Q: How can a binder grip a surface where acidic side chains crowd beside exposed hydrophobic ones? The target is an LPD11 domain-containing protein from Bacteroidales, and the binder is a nanobody, numbered sequentially.

Target: MTTEEVLQRDLQFRNMLLGRLQADCEYYLGYGNRNTLRLWAGSEAEQIEFMMKLYESFNDDEKPMWITVEKIKEYSKAMGVTNE

Starting nanobody: EVQLVESGGGVVQPGGSLRLSCAASGFTNNKGAMYWYRQAAGIERELIASITDLGLRAYVDSVKGRFTISRDNSENTMYLQMNSLRAEDTGLYYCARKELTVDIGGGLRAIHRDYWGQGTLVTVSS

Modelled complex:
């Protein structure tokens, strides 16, 4: 299944995957000692990009209450991901 | 036929600059993250820079502020600008494209299909 196809899945599926992506970011920044092999996507930049795409895939009334775009941007900065 | 071809390597003095290129051909689309790896003698291949299809970038600490990754999607080409080169930057530099898919039958794990170039040699010596 492509990442684009994932963005079209049901709410439960997308919530579970986003939760896993967040957990991997937390591990990377904590006990994972910034090891990219422990990130689901295998790199900081891909991890953040897919988290953003996945978060934005929810309709406004369906967005997860347990994470915000501001939190994802916080991960992006802490993980050294830049936009250009 | 899918192909990645690096160029721009060479011999340079410490403090010098080089610009590496990675030309991609035969891919059906421009989607997928692109990467620069390097390998010094006796060391495992190291990821040093990455860029996504939307332009998000990341670097290993040892090259931050000195190296800049970029891409030109109209030319299907990725670049690595290397400034303030040091002896420890000597090595074989590879470009890679990694295509990410999800294995929904395997616990939602990521599956990467990797494509690699043959590498271009960078030697930093006085």
């Amino acid at each position: 299944m492509t990442t684009e196809e994932v963005l079209q899945r049901d709410l439960q599926f997308r919530n579970m995957l986003l939760g896993r992506l967040q957990a991997d970011c937390e591990y990377y920044l904590g006990y994972g000692n910034r090891n990219t092999l422990r990130l689901w996507a295998g790199s900081e930049a891909e991890q953040i990009e897919f988290m953003m795409k996945l978060y934005e895939s929810f309709n406004d009334d369906e967005k997860p209450m347990w994470i915000t775009v501001e939190k994802i941007k916080e991960y992006s900065k802490a993980m050294g991901v830049t936009n250009e | 036929e899918v192909q990645l071809v690096e160029s721009g390597g060479g011999v340079v003095q410490p403090g010098g600059s080089l610009r590496l290129s990675c030309a991609a051909s035969g891919f059906t689309n421009n989607k997928g993250a692109m990467y620069w790896y390097r390998q010094a003698a006796g060391i495992e291949r190291e990821l040093i820079a990455s860029i996504t299809d939307l332009g998000l970038r990341a670097y290993v600490d040892s090259v931050k502020g000195r190296f800049t990754i970029s891409r030109d999607n109209s030319e299907n080409t990725m670049y690595l600008q290397m400034n303030s080169l040091r002896a420890e930057d000597t090595g074989l530099y590879y470009c890679a494209r990694k295509e990410l898919t999800v294995d929904i039958g395997g616990g939602l794990r990521a599956i990467h299909r990797d494509y690699w170039g043959q590498g271009t040699l960078v030697t930093v010596s006085s």

A: It needs both polar partners and nonpolar cover. The binder's CDR2 loop lies against the target's acidic helix around Glu46 and Glu49 and its C-terminal tail, while CDR3 covers target Phe13 and Trp40. Every structure and binding effect here is computed, not measured.

Q: What comes of the first round, binder Ser50 to Arg?

A: Predicted binding is weaker. Either residue at this CDR2 position only grazes target Ala45. New hydrogen bonds form to the target's tail, but binder Lys31 loses its salt bridge to target Glu4, and binder Tyr35 leaves target Ser43. The bulkier side chain may shift how the nanobody sits.

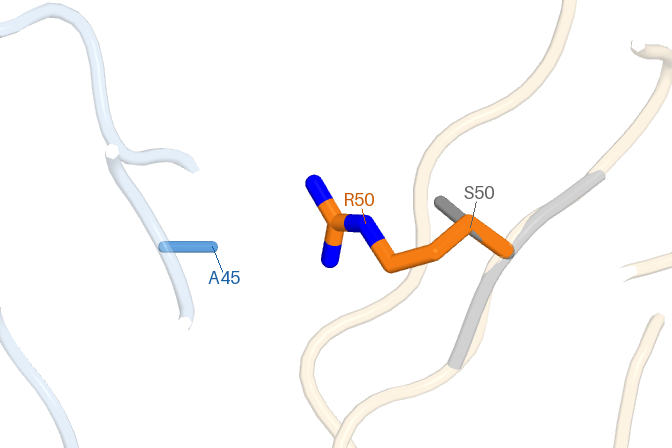
Ser50 to Arg near target Ala45, with the old binder overlaid on the new pose, the old side chain gray, the new one orange and the target blue. In every panel, a dashed line is a polar contact in that particular model; the discussion ignores those that don't recur across predictions.

Q: What about Arg57 to Lys together with Leu108 to Val?

A: Predicted affinity rises, and this becomes the current lead. In CDR2, Lys57 keeps arginine's hydrogen bonds to target Thr82 and Glu84. In CDR3, the shorter Val108 gives up target Leu17, stays against Phe13 and adds a backbone hydrogen bond to Arg20. Binder His112 also gains a bond to target Glu46. Neither change can be credited alone.

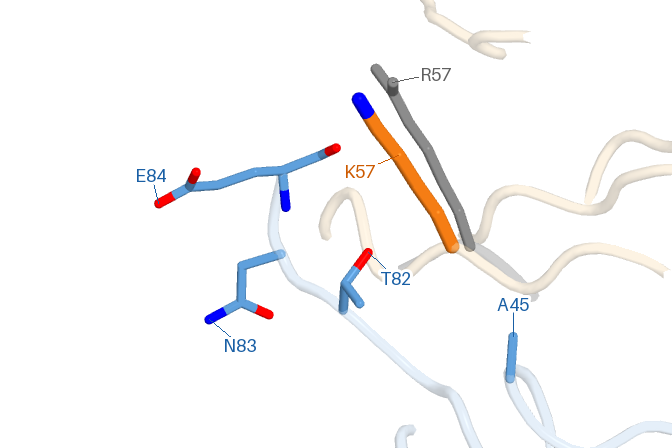
Arg57 to Lys, with target Thr82, Asn83 and Glu84.

Q: And Leu56 to Gln, in CDR2?

A: It is predicted to destabilize the complex greatly. Leucine rests against target Ile48, Glu49 and Val81; glutamine adds Ala45 and Asn83 but loses Ile48. A polar amide probably suits this partly hydrophobic patch poorly.

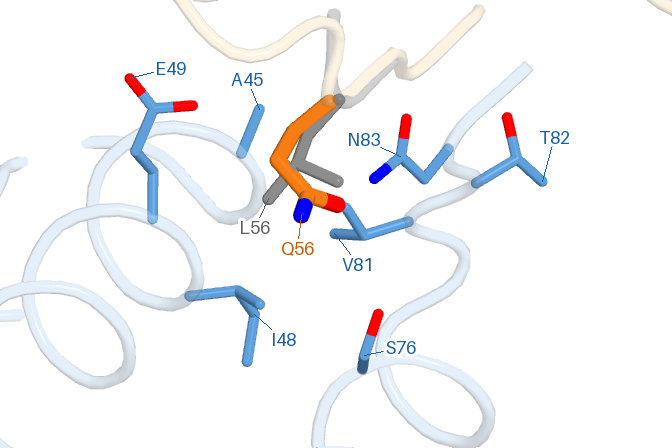
Leu56 to Gln among target Ala45, Ile48, Glu49 and Val81.

Q: What does Asp53 to Ser do?

A: Predicted binding is essentially unchanged, so Asp53 stays. Serine removes a negative charge near target Glu49, but the backbone hydrogen bond to that residue goes too. The effects may cancel.

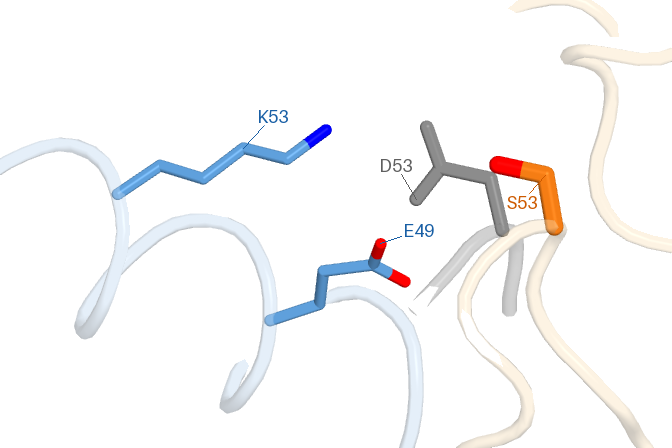
Asp53 to Ser, with target Glu49 and Lys53.

Q: How does Gly55 to Lys fare?

A: Predicted affinity holds level, and the change is not kept. Like glycine, lysine only brushes target Glu49, Thr82 and Asn83, so its positive charge finds no steady partner on this acidic surface.

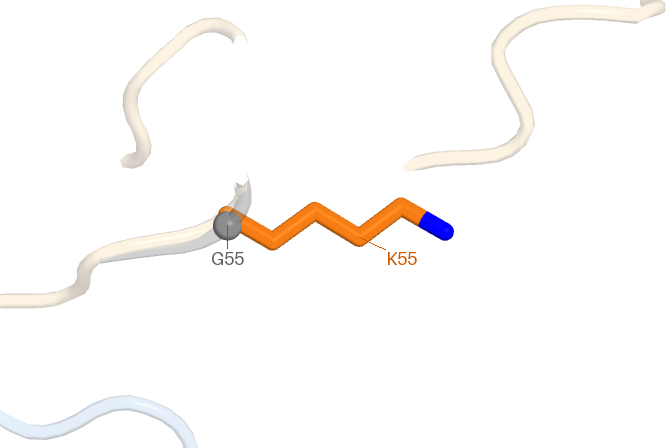
Gly55 to Lys, with no target residue near enough to draw.

Q: And Lys57 to Pro?

A: Predicted binding is far weaker, and no reliable pose emerges, so the new contacts are uncertain. Lys57 pairs its backbone with that of target Thr82. Proline lacks an amide hydrogen and restricts the backbone, which could disrupt that pairing.

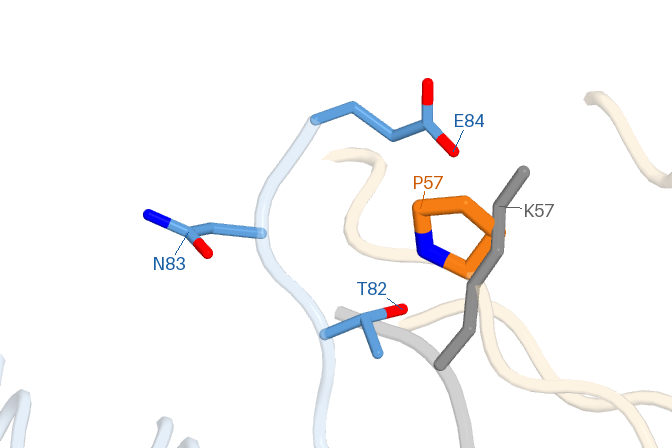
Lys57 to Pro, with target Thr82, Asn83 and Glu84.

Q: What if Asp53 to Ser is combined with Val108 to Ile?

A: The pair leaves predicted binding about where it is, and the current lead stands. Ser53 again hardly engages target Glu49. Ile108 reaches target Met16 as well as Phe13, but binder positions 107 and 108 lose their backbone bonds to target Arg20, and binder His112 loses its bond to target Glu46.

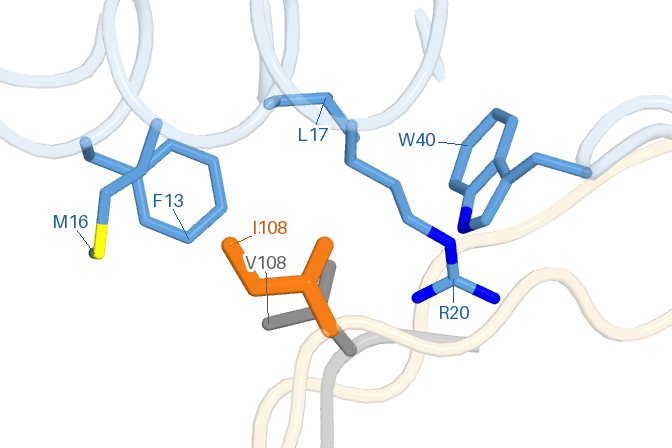
Val108 to Ile, with target Phe13, Met16, Arg20 and Trp40.

Q: What happens with Val108 to Glu?

A: Predicted affinity falls. Glutamate makes much the same contacts as isoleucine, touching target Phe13 and Met16 without the bond to Arg20. The likely difference is the cost of drawing a charge out of water onto a nonpolar surface.

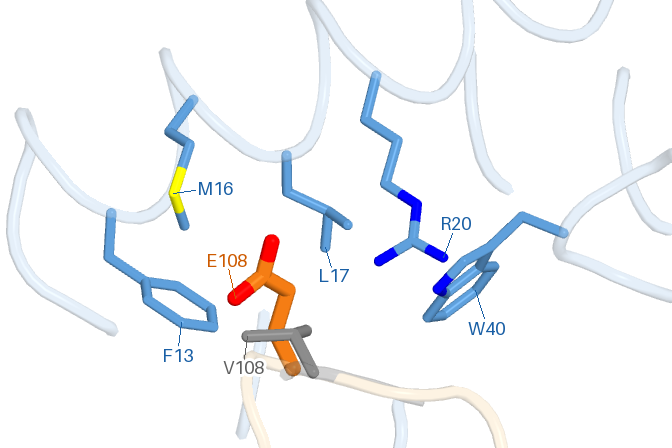
Val108 to Glu, with target Phe13, Met16, Arg20 and Trp40.

Q: How about Ser50 to Arg with Arg109 to Tyr?

A: Together they are predicted to impair binding severely. Before and after, position 50 only skims target Ala45, and CDR3 position 109 target Trp40. Binder Tyr35 again loses target Ser43, and binder Thr52 comes off target Ala45. Arg50 is unfavorable alone in the starting design, so it probably contributes, but the share of Tyr109 is unclear.

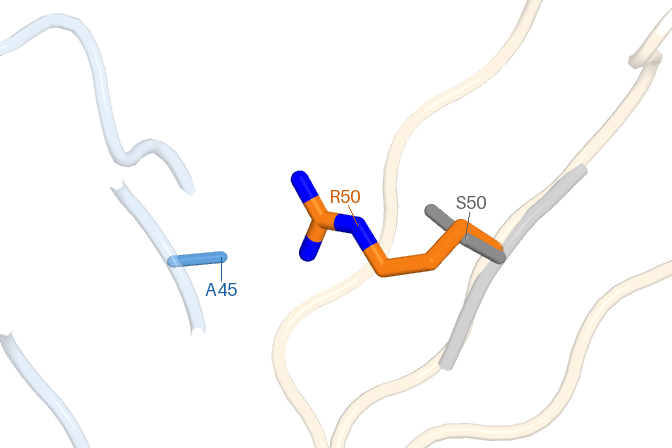
Ser50 to Arg near target Ala45, with the old binder overlaid on the new pose.

Q: What does His112 to Gly do in CDR3?

A: It is predicted to destabilize the complex. Histidine hydrogen-bonds to target Glu46 and the backbone of target Ala41, whereas glycine makes no lasting contact.

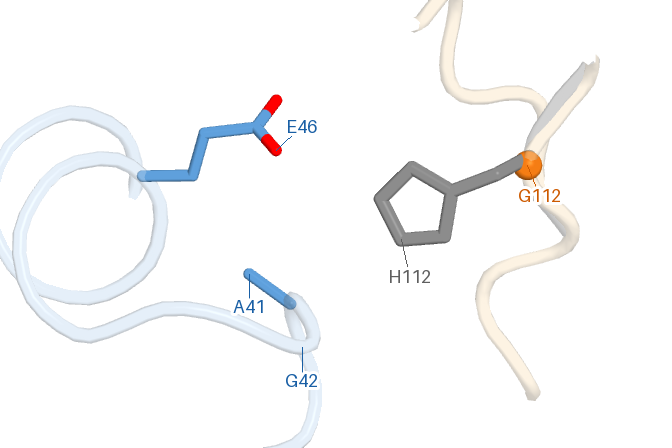
His112 to Gly, with target Ala41, Gly42 and Glu46.

Q: And His112 to Ser?

A: Predicted affinity barely moves, and histidine stays. Serine loses the same bonds, so their loss alone cannot explain the glycine result. Here binder Leu100 settles against target Glu46, which may compensate, or glycine may simply leave the loop too flexible.

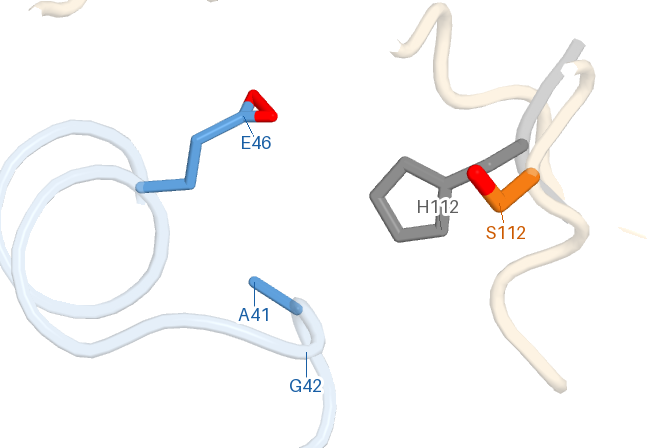
His112 to Ser, with target Ala41, Gly42 and Glu46.

Q: What about a round pairing Ile104 to Leu with Ala110 to Thr?

A: Predicted binding weakens. Leu104 keeps target Met1 and adds Phe13, while Thr110 stays on target Trp40 and adds a hydrogen bond to its backbone. Binder His112 loses target Glu46, but that loss is tolerated in other rounds, so the contacts do not explain this result.

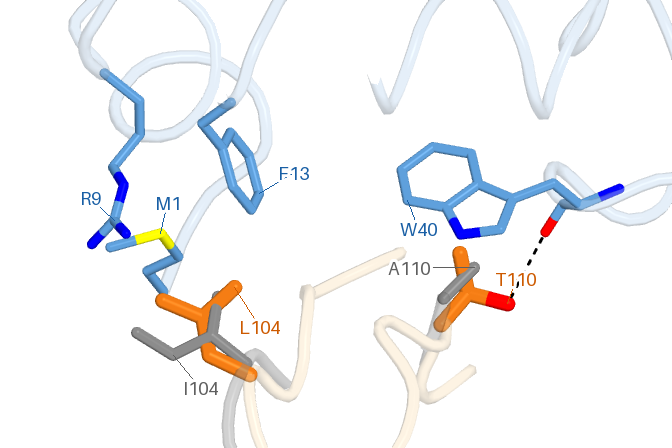
Ile104 to Leu and Ala110 to Thr, with target Met1, Arg9, Phe13 and Trp40.

Q: And Gly107 to Phe with Ala110 to Trp?

A: Predicted affinity falls sharply. Phe107 loses glycine's backbone bond to target Arg20 and finds no stable replacement. Trp110 still lies against target Trp40, but hydrogen bonds vanish from binder Val108, His112 and Tyr35 to target Trp40, Ala41 and Ser43, respectively. One or both large rings may push CDR3 out of place.

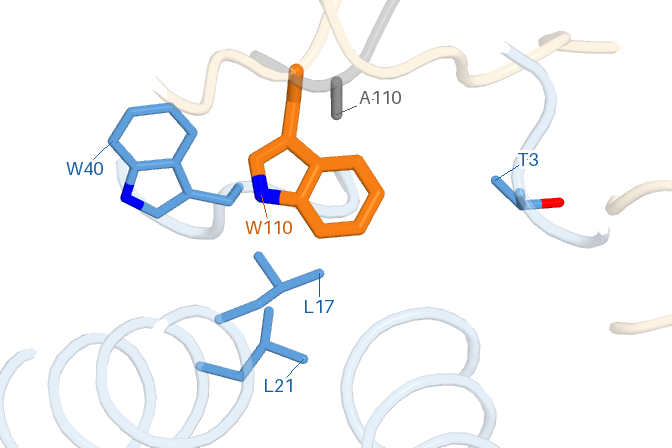
Ala110 to Trp, with target Thr3, Leu17, Leu21 and Trp40.

Q: What does Val108 to Ile do by itself?

A: It makes no clear difference to predicted binding, so valine remains. The extra carbon brings contact with target Met16, which may offset losing the backbone bonds from binder positions 107 and 108 to target Arg20.

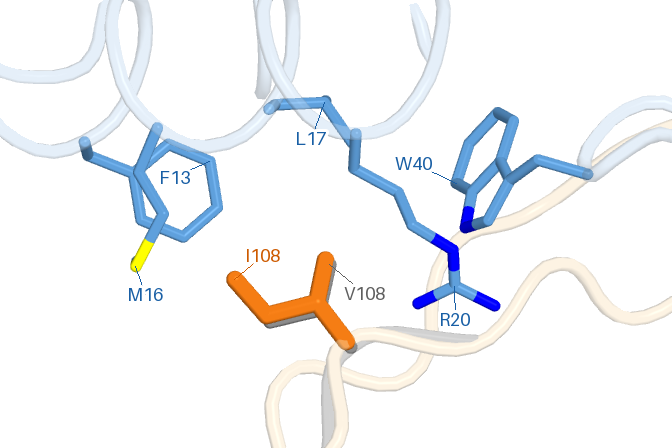
Val108 to Ile, with target Phe13, Met16, Leu17, Arg20 and Trp40.

Q: How does Leu56 to Tyr fare?

A: It is predicted to improve binding and joins the current lead. Tyrosine keeps leucine's contacts with target Ile48, Glu49 and Val81 and extends to Asn83. Binder Leu54 gains a backbone bond to that asparagine, although binder Lys57 lets go of target Glu84. Glutamine reaches Asn83 too, so the benefit plausibly depends on a broad ring that also keeps Ile48 covered.

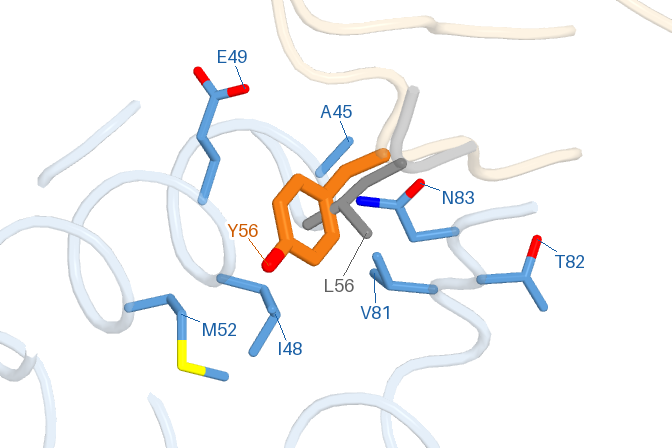
Leu56 to Tyr among target Ile48, Glu49, Met52, Val81 and Asn83.

Q: And Glu99 to Asp, in CDR3?

A: This change is predicted to stabilize the complex and is carried forward. Neither residue holds a contact with the target. Over in CDR2, Asp53 gains a backbone bond to target Glu49, but the contacts do not show how shortening this side chain helps; the effect may be indirect.

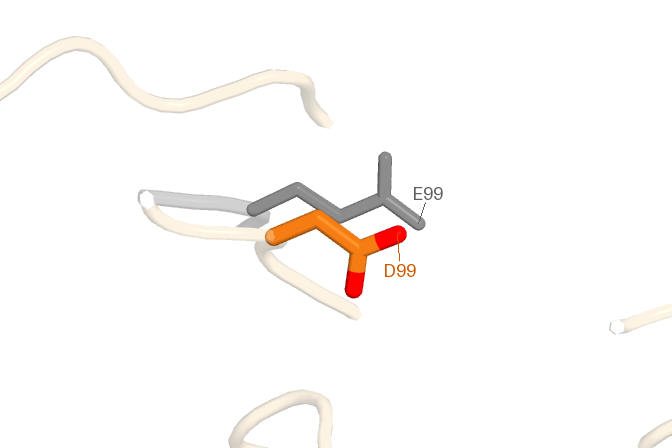
Glu99 to Asp, with no target residue near enough to draw.

Q: Which design comes out best overall?

A: The one carrying Leu56 to Tyr, Arg57 to Lys, Glu99 to Asp and Leu108 to Val. Its predicted binding is far stronger than the starting design's, and its interface is modelled with confidence.

Final nanobody: EVQLVESGGGVVQPGGSLRLSCAASGFTNNKGAMYWYRQAAGIERELIASITDLGYKAYVDSVKGRFTISRDNSENTMYLQMNSLRAEDTGLYYCARKDLTVDIGGGVRAIHRDYWGQGTLVTVSS

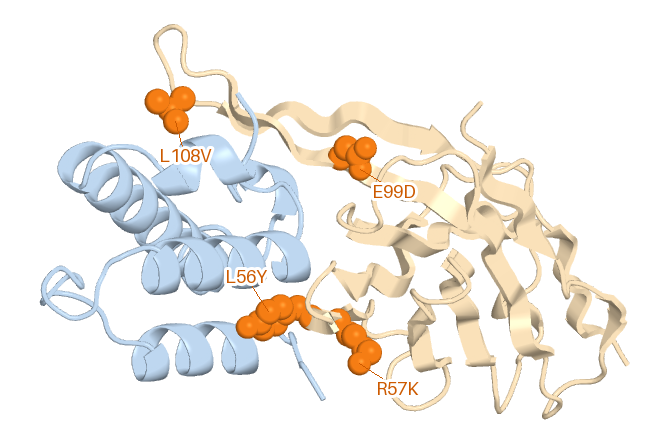
The whole final complex, with the target pale blue, the binder pale orange and side chains that differ from the start as orange spheres.

Q: So what does this target want from a binder?

A: In CDR2, the predictions favor a large, mostly nonpolar side chain at 56, with tyrosine the best of those tried, covering target Ile48 and Val81. They also favor a residue at 57 whose backbone can pair with target Thr82. Around these, binder Tyr35 and Thr52 hydrogen-bond to the acidic helix, and binder Lys31 pairs with target Glu4, though those three positions are never varied.

In CDR3, the favored designs place an aliphatic residue such as valine or isoleucine at 108 against target Phe13, and keep Gly107 and Ala110 small beside target Arg20 and Trp40. Position 112 accepts histidine or serine, and aspartate is preferred to glutamate at 99.

The predictions argue against arginine at 50, glutamine at 56, proline at 57, glutamate at 108, glycine at 112 and large rings at 107 and 110 together. Extra contacts alone do not reliably raise predicted affinity; it seems to matter more that each side chain suits its patch and leaves neighboring interactions intact.